A methionine on a strand of the target, a SIMPL domain-containing protein from Chitinimonas, lies at the heart of the site considered here. A 79-residue minibinder meets it in two ways, packing a helix against it and pairing a strand with its backbone. All structures and outcomes below come from computational prediction, and none from measurement.

Target sequence: MNRIARLTLLALLAGGALAEDTIAYNIVSLQADARREVQNDLAQASLYVEFSETNPASLSDRLNRALSDGLKVAKAYPGVKSANGGNSVYPLYGKNNKAEGWRGRAEIRLESTDFKALAELVGKLQANMQLGGMSFAVSPTTMEKAETELIDEAVKAFRGRAEVVKRSVGGKGYKLVSINVNTQGGGYAPPPMMRAKVGMLRAEAMDAAPPPMEGGQSVVTVGVSGSIQIEQ

Starting binder: NLALVYFALASKYRPKDVPFDVSFQAFKLKDGSPAVTLRIERHSPDGSTDVTYRYFLVRDGKPREISREELIRLIEESQ

Predicted structure:
């Protein structure tokens, strides 16, 4: 029997199969997430000076000197990150829309995971500056650790859902077609260095003991989405 | 030290059962005393938020809670 007919038959079978869309069957889209409460371990503060003068150049010099002096004091606290928060200078108008001088503000931004060191530096800076406000956030290091652990948990949750779907449709297994990990879908945003909502600390019983230093909590969420192909 | 007063107020008025953010704003009054707005934001598990404000006048390092109307009056007198 001839070998040419066998090769021709195999070629015909291979040619016909190339038009199939079989790779698009049994695709399932899935989502999972993981989340946890994380302590806010980063304290943030803003301090400022505010002056009014008739000469804008003199005002600017005074603002820059006060900022420089404050940042110099802050260098004694290497555990506290300090930065220029910016300067603003505005004209002042009196009654009858008459120019009466200039007002300006210079700001120092502070942040630290060492709440005690931050409070000490704030206390020293208050000799010549005003505390504008304080807030709390999750530090970048703690956020990275939480997100890394939550990725593992979210992927485990995704696999668990994939297994349930496989069993429910009578599949023998599945292949991972795509996976996307989203670490920015949680309630975390980079904390503003100079959060405008400010206040002061009080303890009504503070004569008896130092006040506790506590920053609250944030929810960190990691999402996983993707698709699988069920095998029969 | 105003930072210590903030920590004490934040600890006293913090929510106990949900995640939260706390911040404050201070204003210098005519007599040099700080007036304080404490902002507490509660984060519910469904993603909603609820904001509460409390107001204080600080004298000799001791905060006294005041009404919003009293705070506004004191700030207006200081302008």
């Amino acid at each position: 029997m001839n070998r040419i007919a066998r090769l021709t038959l195999l070629a015909l079978l291979a040619g016909g199969a190339l038009a199939e869309d079989t790779i698009a069957y049994n695709i399932v889209s899935l989502q999972a997430d993981a989340r946890r409460e994380v302590q806010n371990d980063l304290a943030q503060a803003s301090l400022y000076v505010e002056f009014s003068e008739t000469n804008p150049a003199s005002l600017s010099d005074r603002l820059n000197r006060a900022l420089s002096d404050g940042l110099k004091v802050a260098k004694a606290y290497p555990g506290v990150k300090s930065a220029n928060g910016g300067n603003s200078v505005y004209p002042l108008y009196g009654k009858n829309n008459k120019a009466e001088g200039w007002r300006g503000r210079a700001e120092i931004r502070l942040e630290s995971t060492d709440f005690k060191a931050l409070a000490e530096l704030v206390g020293k800076l208050q000799a010549n500056m005003q505390l504008g406000g304080m807030s709390f956030a999750v530090s970048p290091t703690t956020m990275e650790k939480a997100e890394t652990e939550l990725i593992d948990e979210a992927v485990k949750a995704f696999r668990g859902r994939a297994e349930v779907v496989k069993r429910s449709v009578g599949g023998k297994g599945y292949k991972l077609v795509s996976i996307n990990v989203n670490t920015q879908g949680g309630g975390y945003a980079p904390p503003p260095m100079m959060r405008a909502k400010v206040g002061m600390l009080r303890a009504e019983a503070m004569d008896a003991a130092p006040p506790p230093m506590e920053g609250g909590q944030s929810v960190v969420t990691v999402g996983v989405s993707g698709s699988i192909q069920i095998e029969q | 030290n105003l930072a210590l007063v903030y920590f004490a107020l934040a600890s006293k008025y913090r929510p106990k059962d949900v995640p939260f953010d706390v911040s404050f704003q201070a204003f210098k009054l005519k007599d040099g005393s700080p007036a304080v707005t404490l902002r507490i934001e509660r984060h519910s598990p469904d993603g909603s938020t609820d904001v509460t404000y409390r107001y204080f006048l600080v004298r000799d390092g001791k905060p006294r809670e005041i009404s919003r109307e009293e705070l506004i009056r004191l700030i207006e007198e200081s302008q």

The methionine is target Met134. Around it, the binder's first helix covers a nonpolar patch that includes target Phe115, Ala119, Val122 and Phe136, while its first strand makes backbone hydrogen bonds to target Met134 and Gln217. Each variant is built on and compared with the baseline, the best design so far, which at first is the starting binder.

## Variant 1: A8R, F24L and Q25H

A8R replaces an alanine of the first helix that rests against target Pro211. In the first strand, F24L replaces a phenylalanine that contacts target Leu131, Gly133 and Met134 and pairs with the Met134 backbone, and Q25H replaces a glutamine that grazes target Gly132.

The variant ranks lower and is set aside. It has no reliable bound model, so its contacts are unknown. Losing the aromatic ring or crowding the alanine's space could be responsible, but the replacements cannot be judged separately.

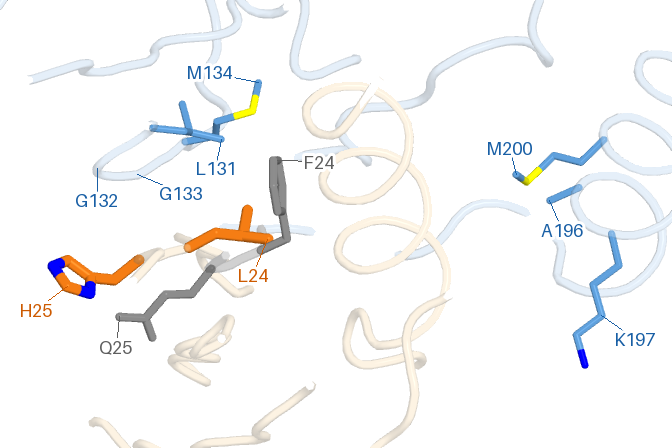
F24L and Q25H near target Leu131, Gly132, Gly133 and Met134, with old side chains in gray, new ones in orange and target residues in blue. In every panel, a dashed line is a polar contact in that particular model; only those that persist from model to model count as bonds in the text.

## Variant 2: P34I

P34I changes a proline in the binder's second strand that has no lasting contact with the target.

The replacement is predicted to be harmful, and the baseline stands. The binder can no longer be placed with confidence. Contacts do not explain this, although the proline may help to shape the binder's own fold.

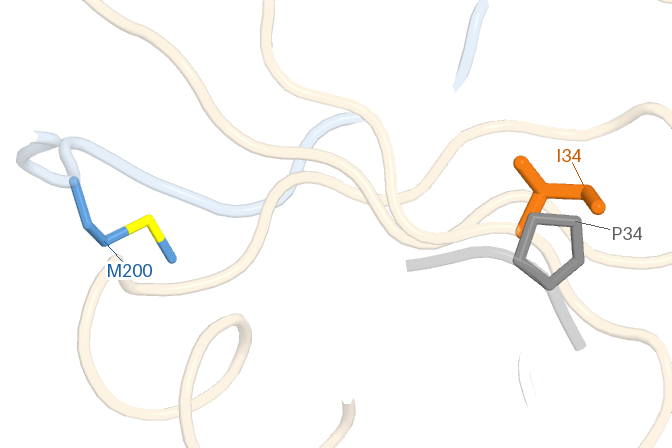
P34I with target Met200.

## Variant 3: Y6F, A26G and S44Y

Y6F removes the hydroxyl from a first-helix tyrosine that lies against target Met134 and Phe136. A26G trims a first-strand alanine that brushes target Tyr48, Leu131 and Gly132. S44Y replaces a second-strand serine with no consistent target contact.

Together they rank higher, and all three enter the baseline. The binder shifts, with Phe6 keeping the tyrosine's partners and adding target Ser135. Binder Gly26 forms a backbone hydrogen bond with target Gly132, binder Leu2 gains packing against target Gln126, and the new Tyr44 finds no partner. A ring without a hydroxyl plausibly suits the nonpolar patch, and longer strand pairing may help too, but no single replacement can take the credit.

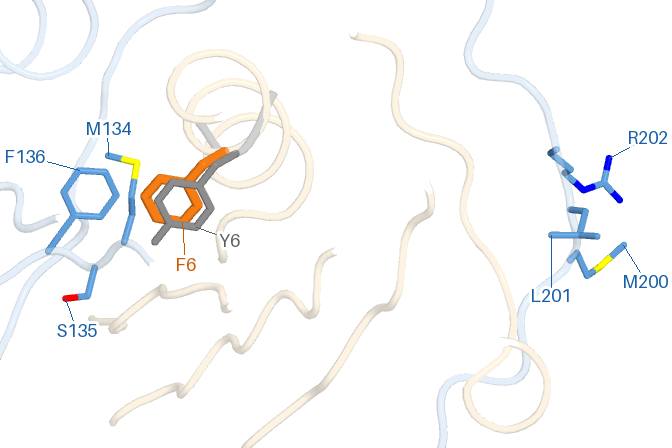
Y6F beside target Met134, Ser135 and Phe136.

## Variant 4: E65I

In the binder's fourth strand, E65I replaces a glutamate that only skims target Arg202.

The ranking is essentially unchanged, so Glu65 stays. In a shifted pose, binder Ile65 meets target Ala203 and Glu204, and binder Phe7 reaches target Ala43, while binder Ala8 leaves target Pro211. The gains and the loss may cancel, or may all matter little.

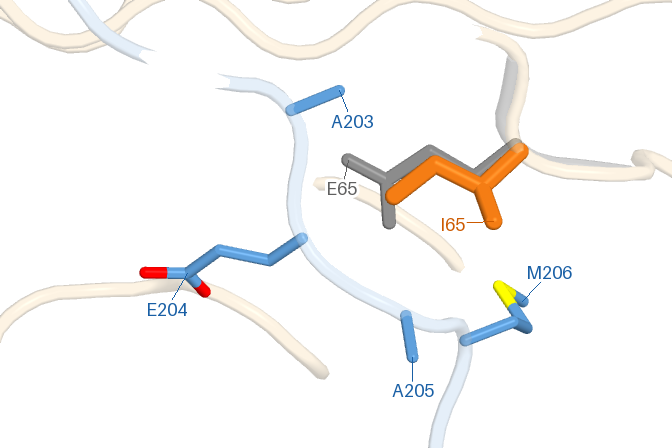
E65I near target Ala203, Glu204, Ala205 and Met206, with the old binder laid onto the new pose.

## Variant 5: D21E and R64Y

D21E lengthens an acidic side chain in the first strand that lightly touches target Asn40, Gln217 and Ser218. R64Y replaces a fourth-strand arginine with no regular partner on the target.

The pair is predicted to be harmless but offers no advantage, and it is not kept. Neither new side chain holds a target contact, which probably accounts for the level result. The pose moves, again bringing binder Phe7 against target Ala43.

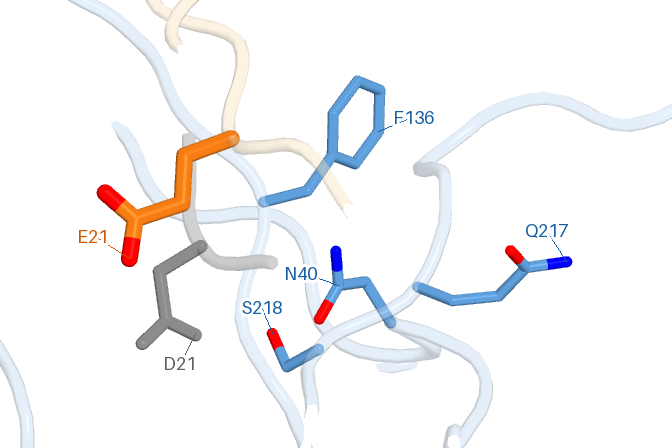
D21E with target Asn40, Phe136, Gln217 and Ser218.

## Variant 6: K28R and S48E

K28R exchanges one basic residue for another where the first strand leans on target Gln130. S48E replaces a third-strand serine that does not engage the target.

This variant ranks about level with the baseline, which is retained. Binder Arg28 still rests on target Gln130, binder Glu48 stays free, and a shift again pairs binder Phe7 with target Ala43. Either long, basic side chain seems adequate at position 28.

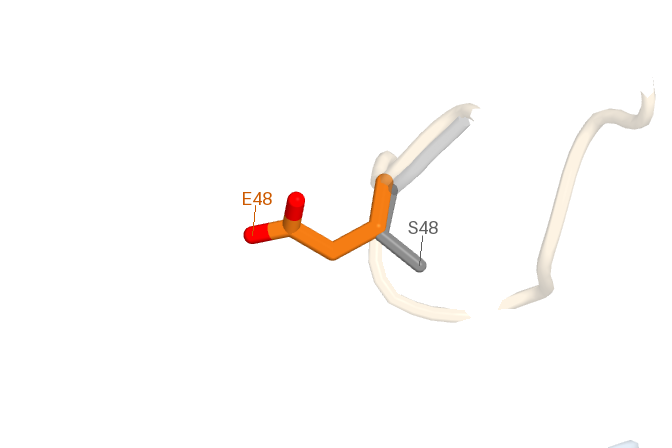
S48E, with the old binder laid onto the new pose and no target residue close enough to draw.

## Variant 7: F7L and S67N

F7L replaces a first-helix phenylalanine nestled against target Met134, Phe136 and Met213. S67N changes a binder loop serine that lacks a stable target contact.

The combination is predicted to diminish binding and is dropped. No dependable pose emerges. F7L is the likelier cause, since leucine offers less surface than an aromatic ring to the surrounding methionines and phenylalanine, but an effect of S67N is not excluded.

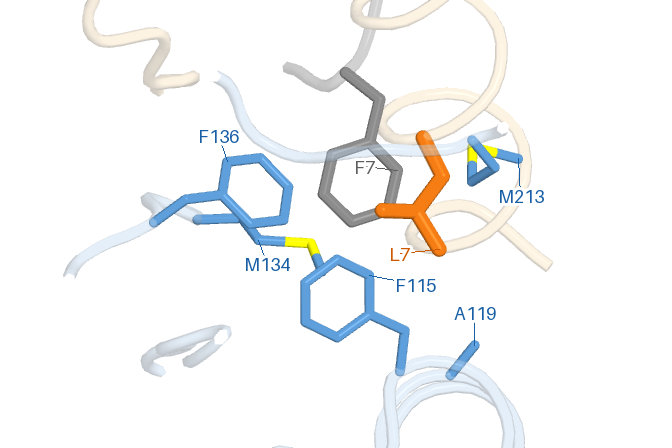
F7L among target Phe115, Met134, Phe136 and Met213.

## Variant 8: F6Y, R14Y and P19H

F6Y returns the hydroxyl to the ring that contacts target Met134, Ser135 and Phe136. In the loop after the binder's first helix, R14Y replaces an arginine that forms a salt bridge with target Glu214, and P19H replaces a proline lying against target Glu37 and Val219.

The variant ranks far lower, leaving the baseline as it is. Without a trustworthy pose, the cause can only be inferred. Tyrosine cannot supply the arginine's positive charge, histidine lacks proline's backbone restraint, and the hydroxyl adds polarity at a nonpolar patch. Any of these could contribute.

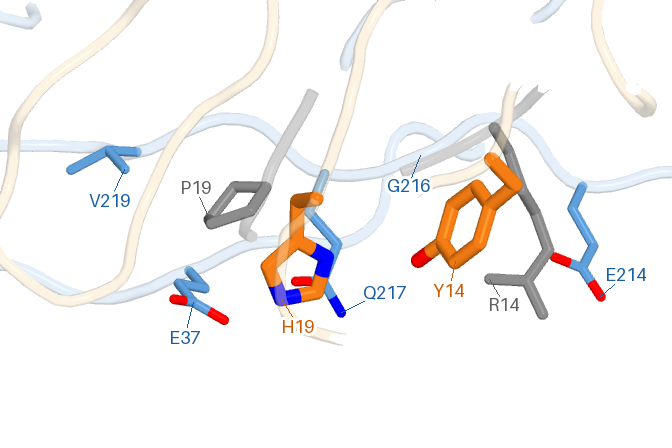
R14Y and P19H near target Glu37, Glu214 and Val219, with the variant laid onto the earlier design's pose.

## Variant 9: D21E

Here D21E appears alone, replacing the first-strand aspartate in glancing contact with target Asn40, Gln217 and Ser218.

It is predicted to be neutral, and Asp21 remains. The pose shifts and the glutamate makes no persistent contact. As in variant 5, the aspartate's light contacts appear to contribute little in this baseline.

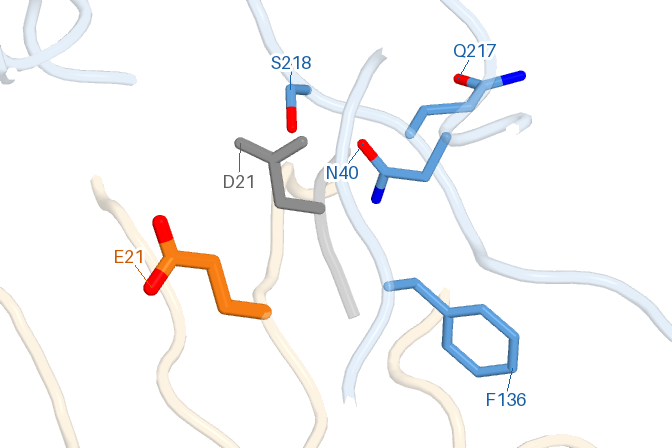
D21E beside target Asn40, Gln217 and Ser218.

## Variant 10: T52D

T52D puts a negative charge in the binder's third strand, replacing a threonine with no settled target contact.

The rank hardly moves, and the replacement is not carried forward. Binder Asp52 also stays unengaged, which is the likely reason. The shifted pose shows binder Phe7 on target Ala43, once more without evident benefit.

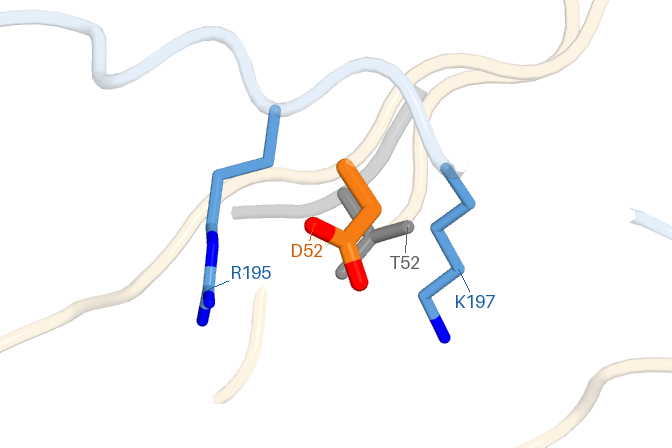
T52D with target Arg195 and Lys197.

## Variant 11: A3V and H43Y

A3V enlarges a first-helix alanine that fits against target Ala119, Val122 and Met134. H43Y replaces a second-strand histidine that has no sustained target contact in this baseline.

The pair ranks lower and is discarded. Its bound arrangement is uncertain. Valine is branched and less suited to a helix, and it may be too bulky where binder and target approach so closely, though H43Y could share the blame.

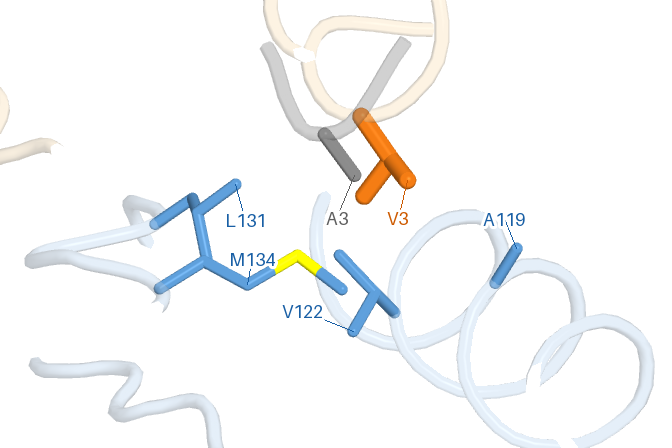
A3V facing target Ala119, Val122, Leu131 and Met134.

## Variant 12: A3G and R68Y

A3G removes the methyl group with which the same alanine meets target Ala119, Val122 and Met134. R68Y replaces an arginine in the binder's second helix that holds no target contact.

This combination is predicted to be very harmful, and neither replacement is kept. Again there is no reliable pose. Glycine would be expected to leave a gap and loosen the helix. Together with variant 11, this suggests that alanine is the size that fits, although each variant carries a second replacement.

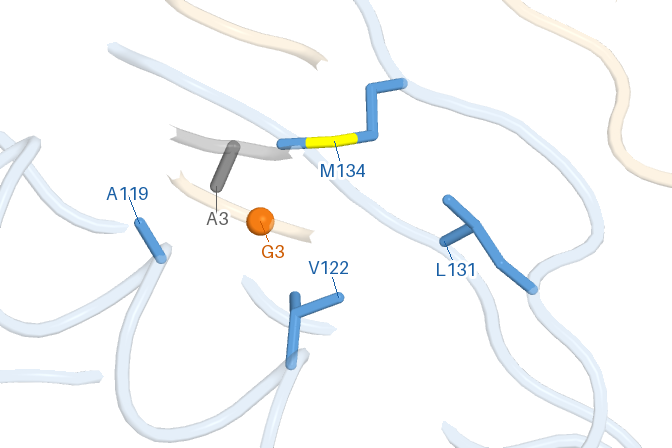
A3G facing target Ala119, Val122, Leu131 and Met134.

## Variant 13: Q25M and G26A

Both replacements lie in the first strand. Q25M changes a glutamine that brushes target Gly132 and Gly133, and G26A restores alanine where the binder's backbone bonds to that of target Gly132.

The pair is predicted to boost binding and becomes the baseline. Binder Met25 packs against target Met194, and binder Ala26 keeps the backbone bond, so that bond does not require glycine. As the pose shifts, binder Phe7, Ala10 and Phe24 gain packing with target Ala43, Phe136 and Gly133, respectively, while binder Leu2 loses its packing with target Gln126. Added nonpolar contact or a less flexible strand could explain the gain.

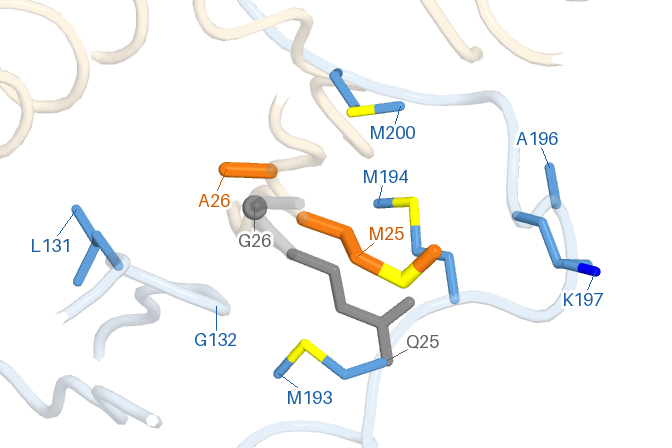
Q25M and G26A near target Leu131, Gly132 and Met194.

## Variant 14: V22P

V22P replaces a first-strand valine that sits against target Phe136.

The variant ranks far higher and is adopted. Binder Pro22 keeps that contact and adds target Gly215. In the adjusted pose, the binder's Phe20 backbone gains a hydrogen bond to target Gln217, its Asp21 bonds to target Asn40, and its Asn1 meets target Gly123. Binder Leu4, Phe6 and Phe7 lose contact with target Ala119, Ser135 and Ala43, respectively.

Proline often disrupts strands because it has no backbone NH. Here, however, the backbone bonds to the target come from binder residues 20, 24 and 26, and the ring may hold the strand in a shape that favors them.

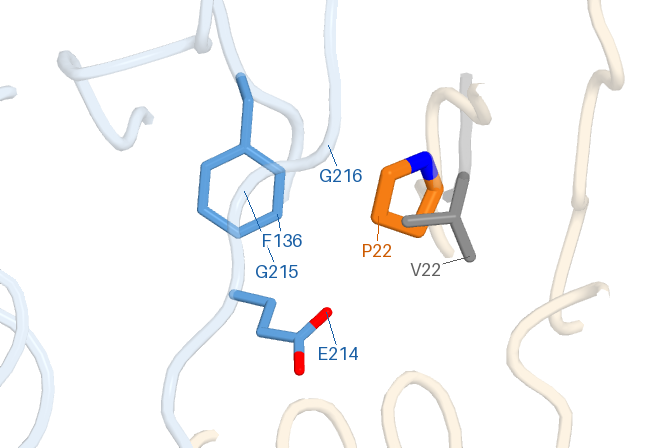
V22P beside target Phe136, Glu214, Gly215 and Gly216.

## Variant 15: M25R

M25R replaces the first-strand methionine, which in the current pose only grazes target Gly132 and Gly133.

The replacement is predicted to be helpful and joins the baseline. Binder Arg25 touches the same glycines just as lightly. Elsewhere, binder Ala8 leaves target Pro211, and binder Arg42 comes near the like charge of target Lys197. These contacts do not explain the improvement.

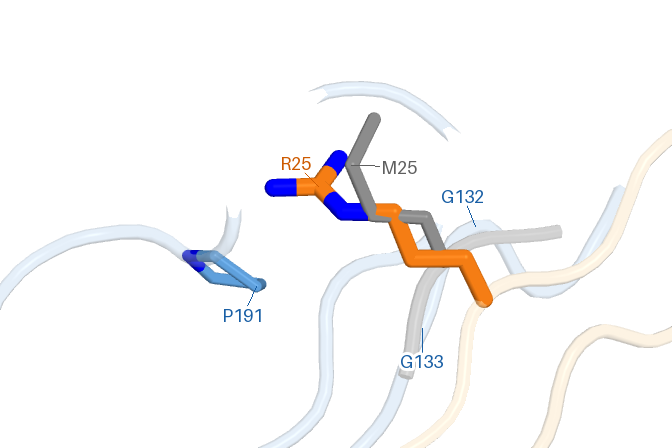
M25R near target Gly132, Gly133 and Pro191.

## The resulting design

Variant 15 is the best design overall. It ranks far higher than the starting binder, and its interface is predicted with confidence. The net replacements are Y6F, V22P, Q25R and S44Y.

Final binder: NLALVFFALASKYRPKDVPFDPSFRAFKLKDGSPAVTLRIERHYPDGSTDVTYRYFLVRDGKPREISREELIRLIEESQ

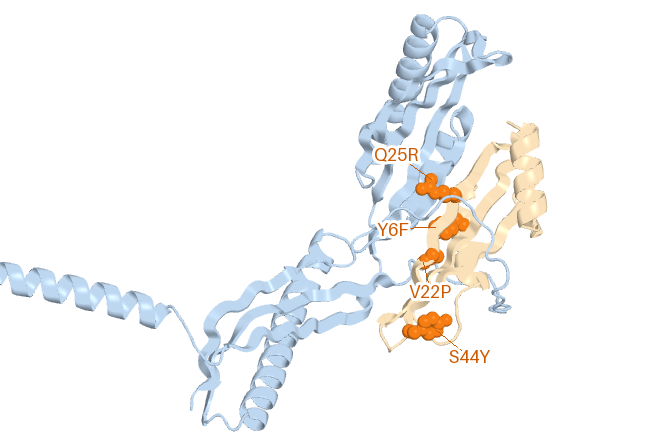
The final complex, with the target in pale blue, the binder in pale orange and the side chains that differ from the start as orange spheres.

The predictions favor a binder whose first helix presents a closely fitted nonpolar face around target Met134 and Phe136. That means a small alanine at position 3 and phenylalanines at 6 and 7, although each of these preferences is inferred from combined replacements. Alongside the helix, binder Phe20, Phe24 and Ala26 pair their backbones with target Gln217, Met134 and Gly132. The clearest individual preferences lie in this strand: proline over valine at 22 by a wide margin, and arginine over methionine at 25.

At the edge of the site, the favored design keeps binder Arg14 opposite target Glu214 and binder Pro19 against target Glu37. Binder His43 also hydrogen-bonds to target Glu37 in the final model, and either lysine or arginine appears to serve at binder position 28.

The predictions argue against resizing binder Ala3, trading the rings at 7 or 24 for leucine, or replacing Arg14 and Pro19 together, with the caution that other replacements accompany each case. They also favor keeping binder Pro34, even though it makes no steady contact with the target.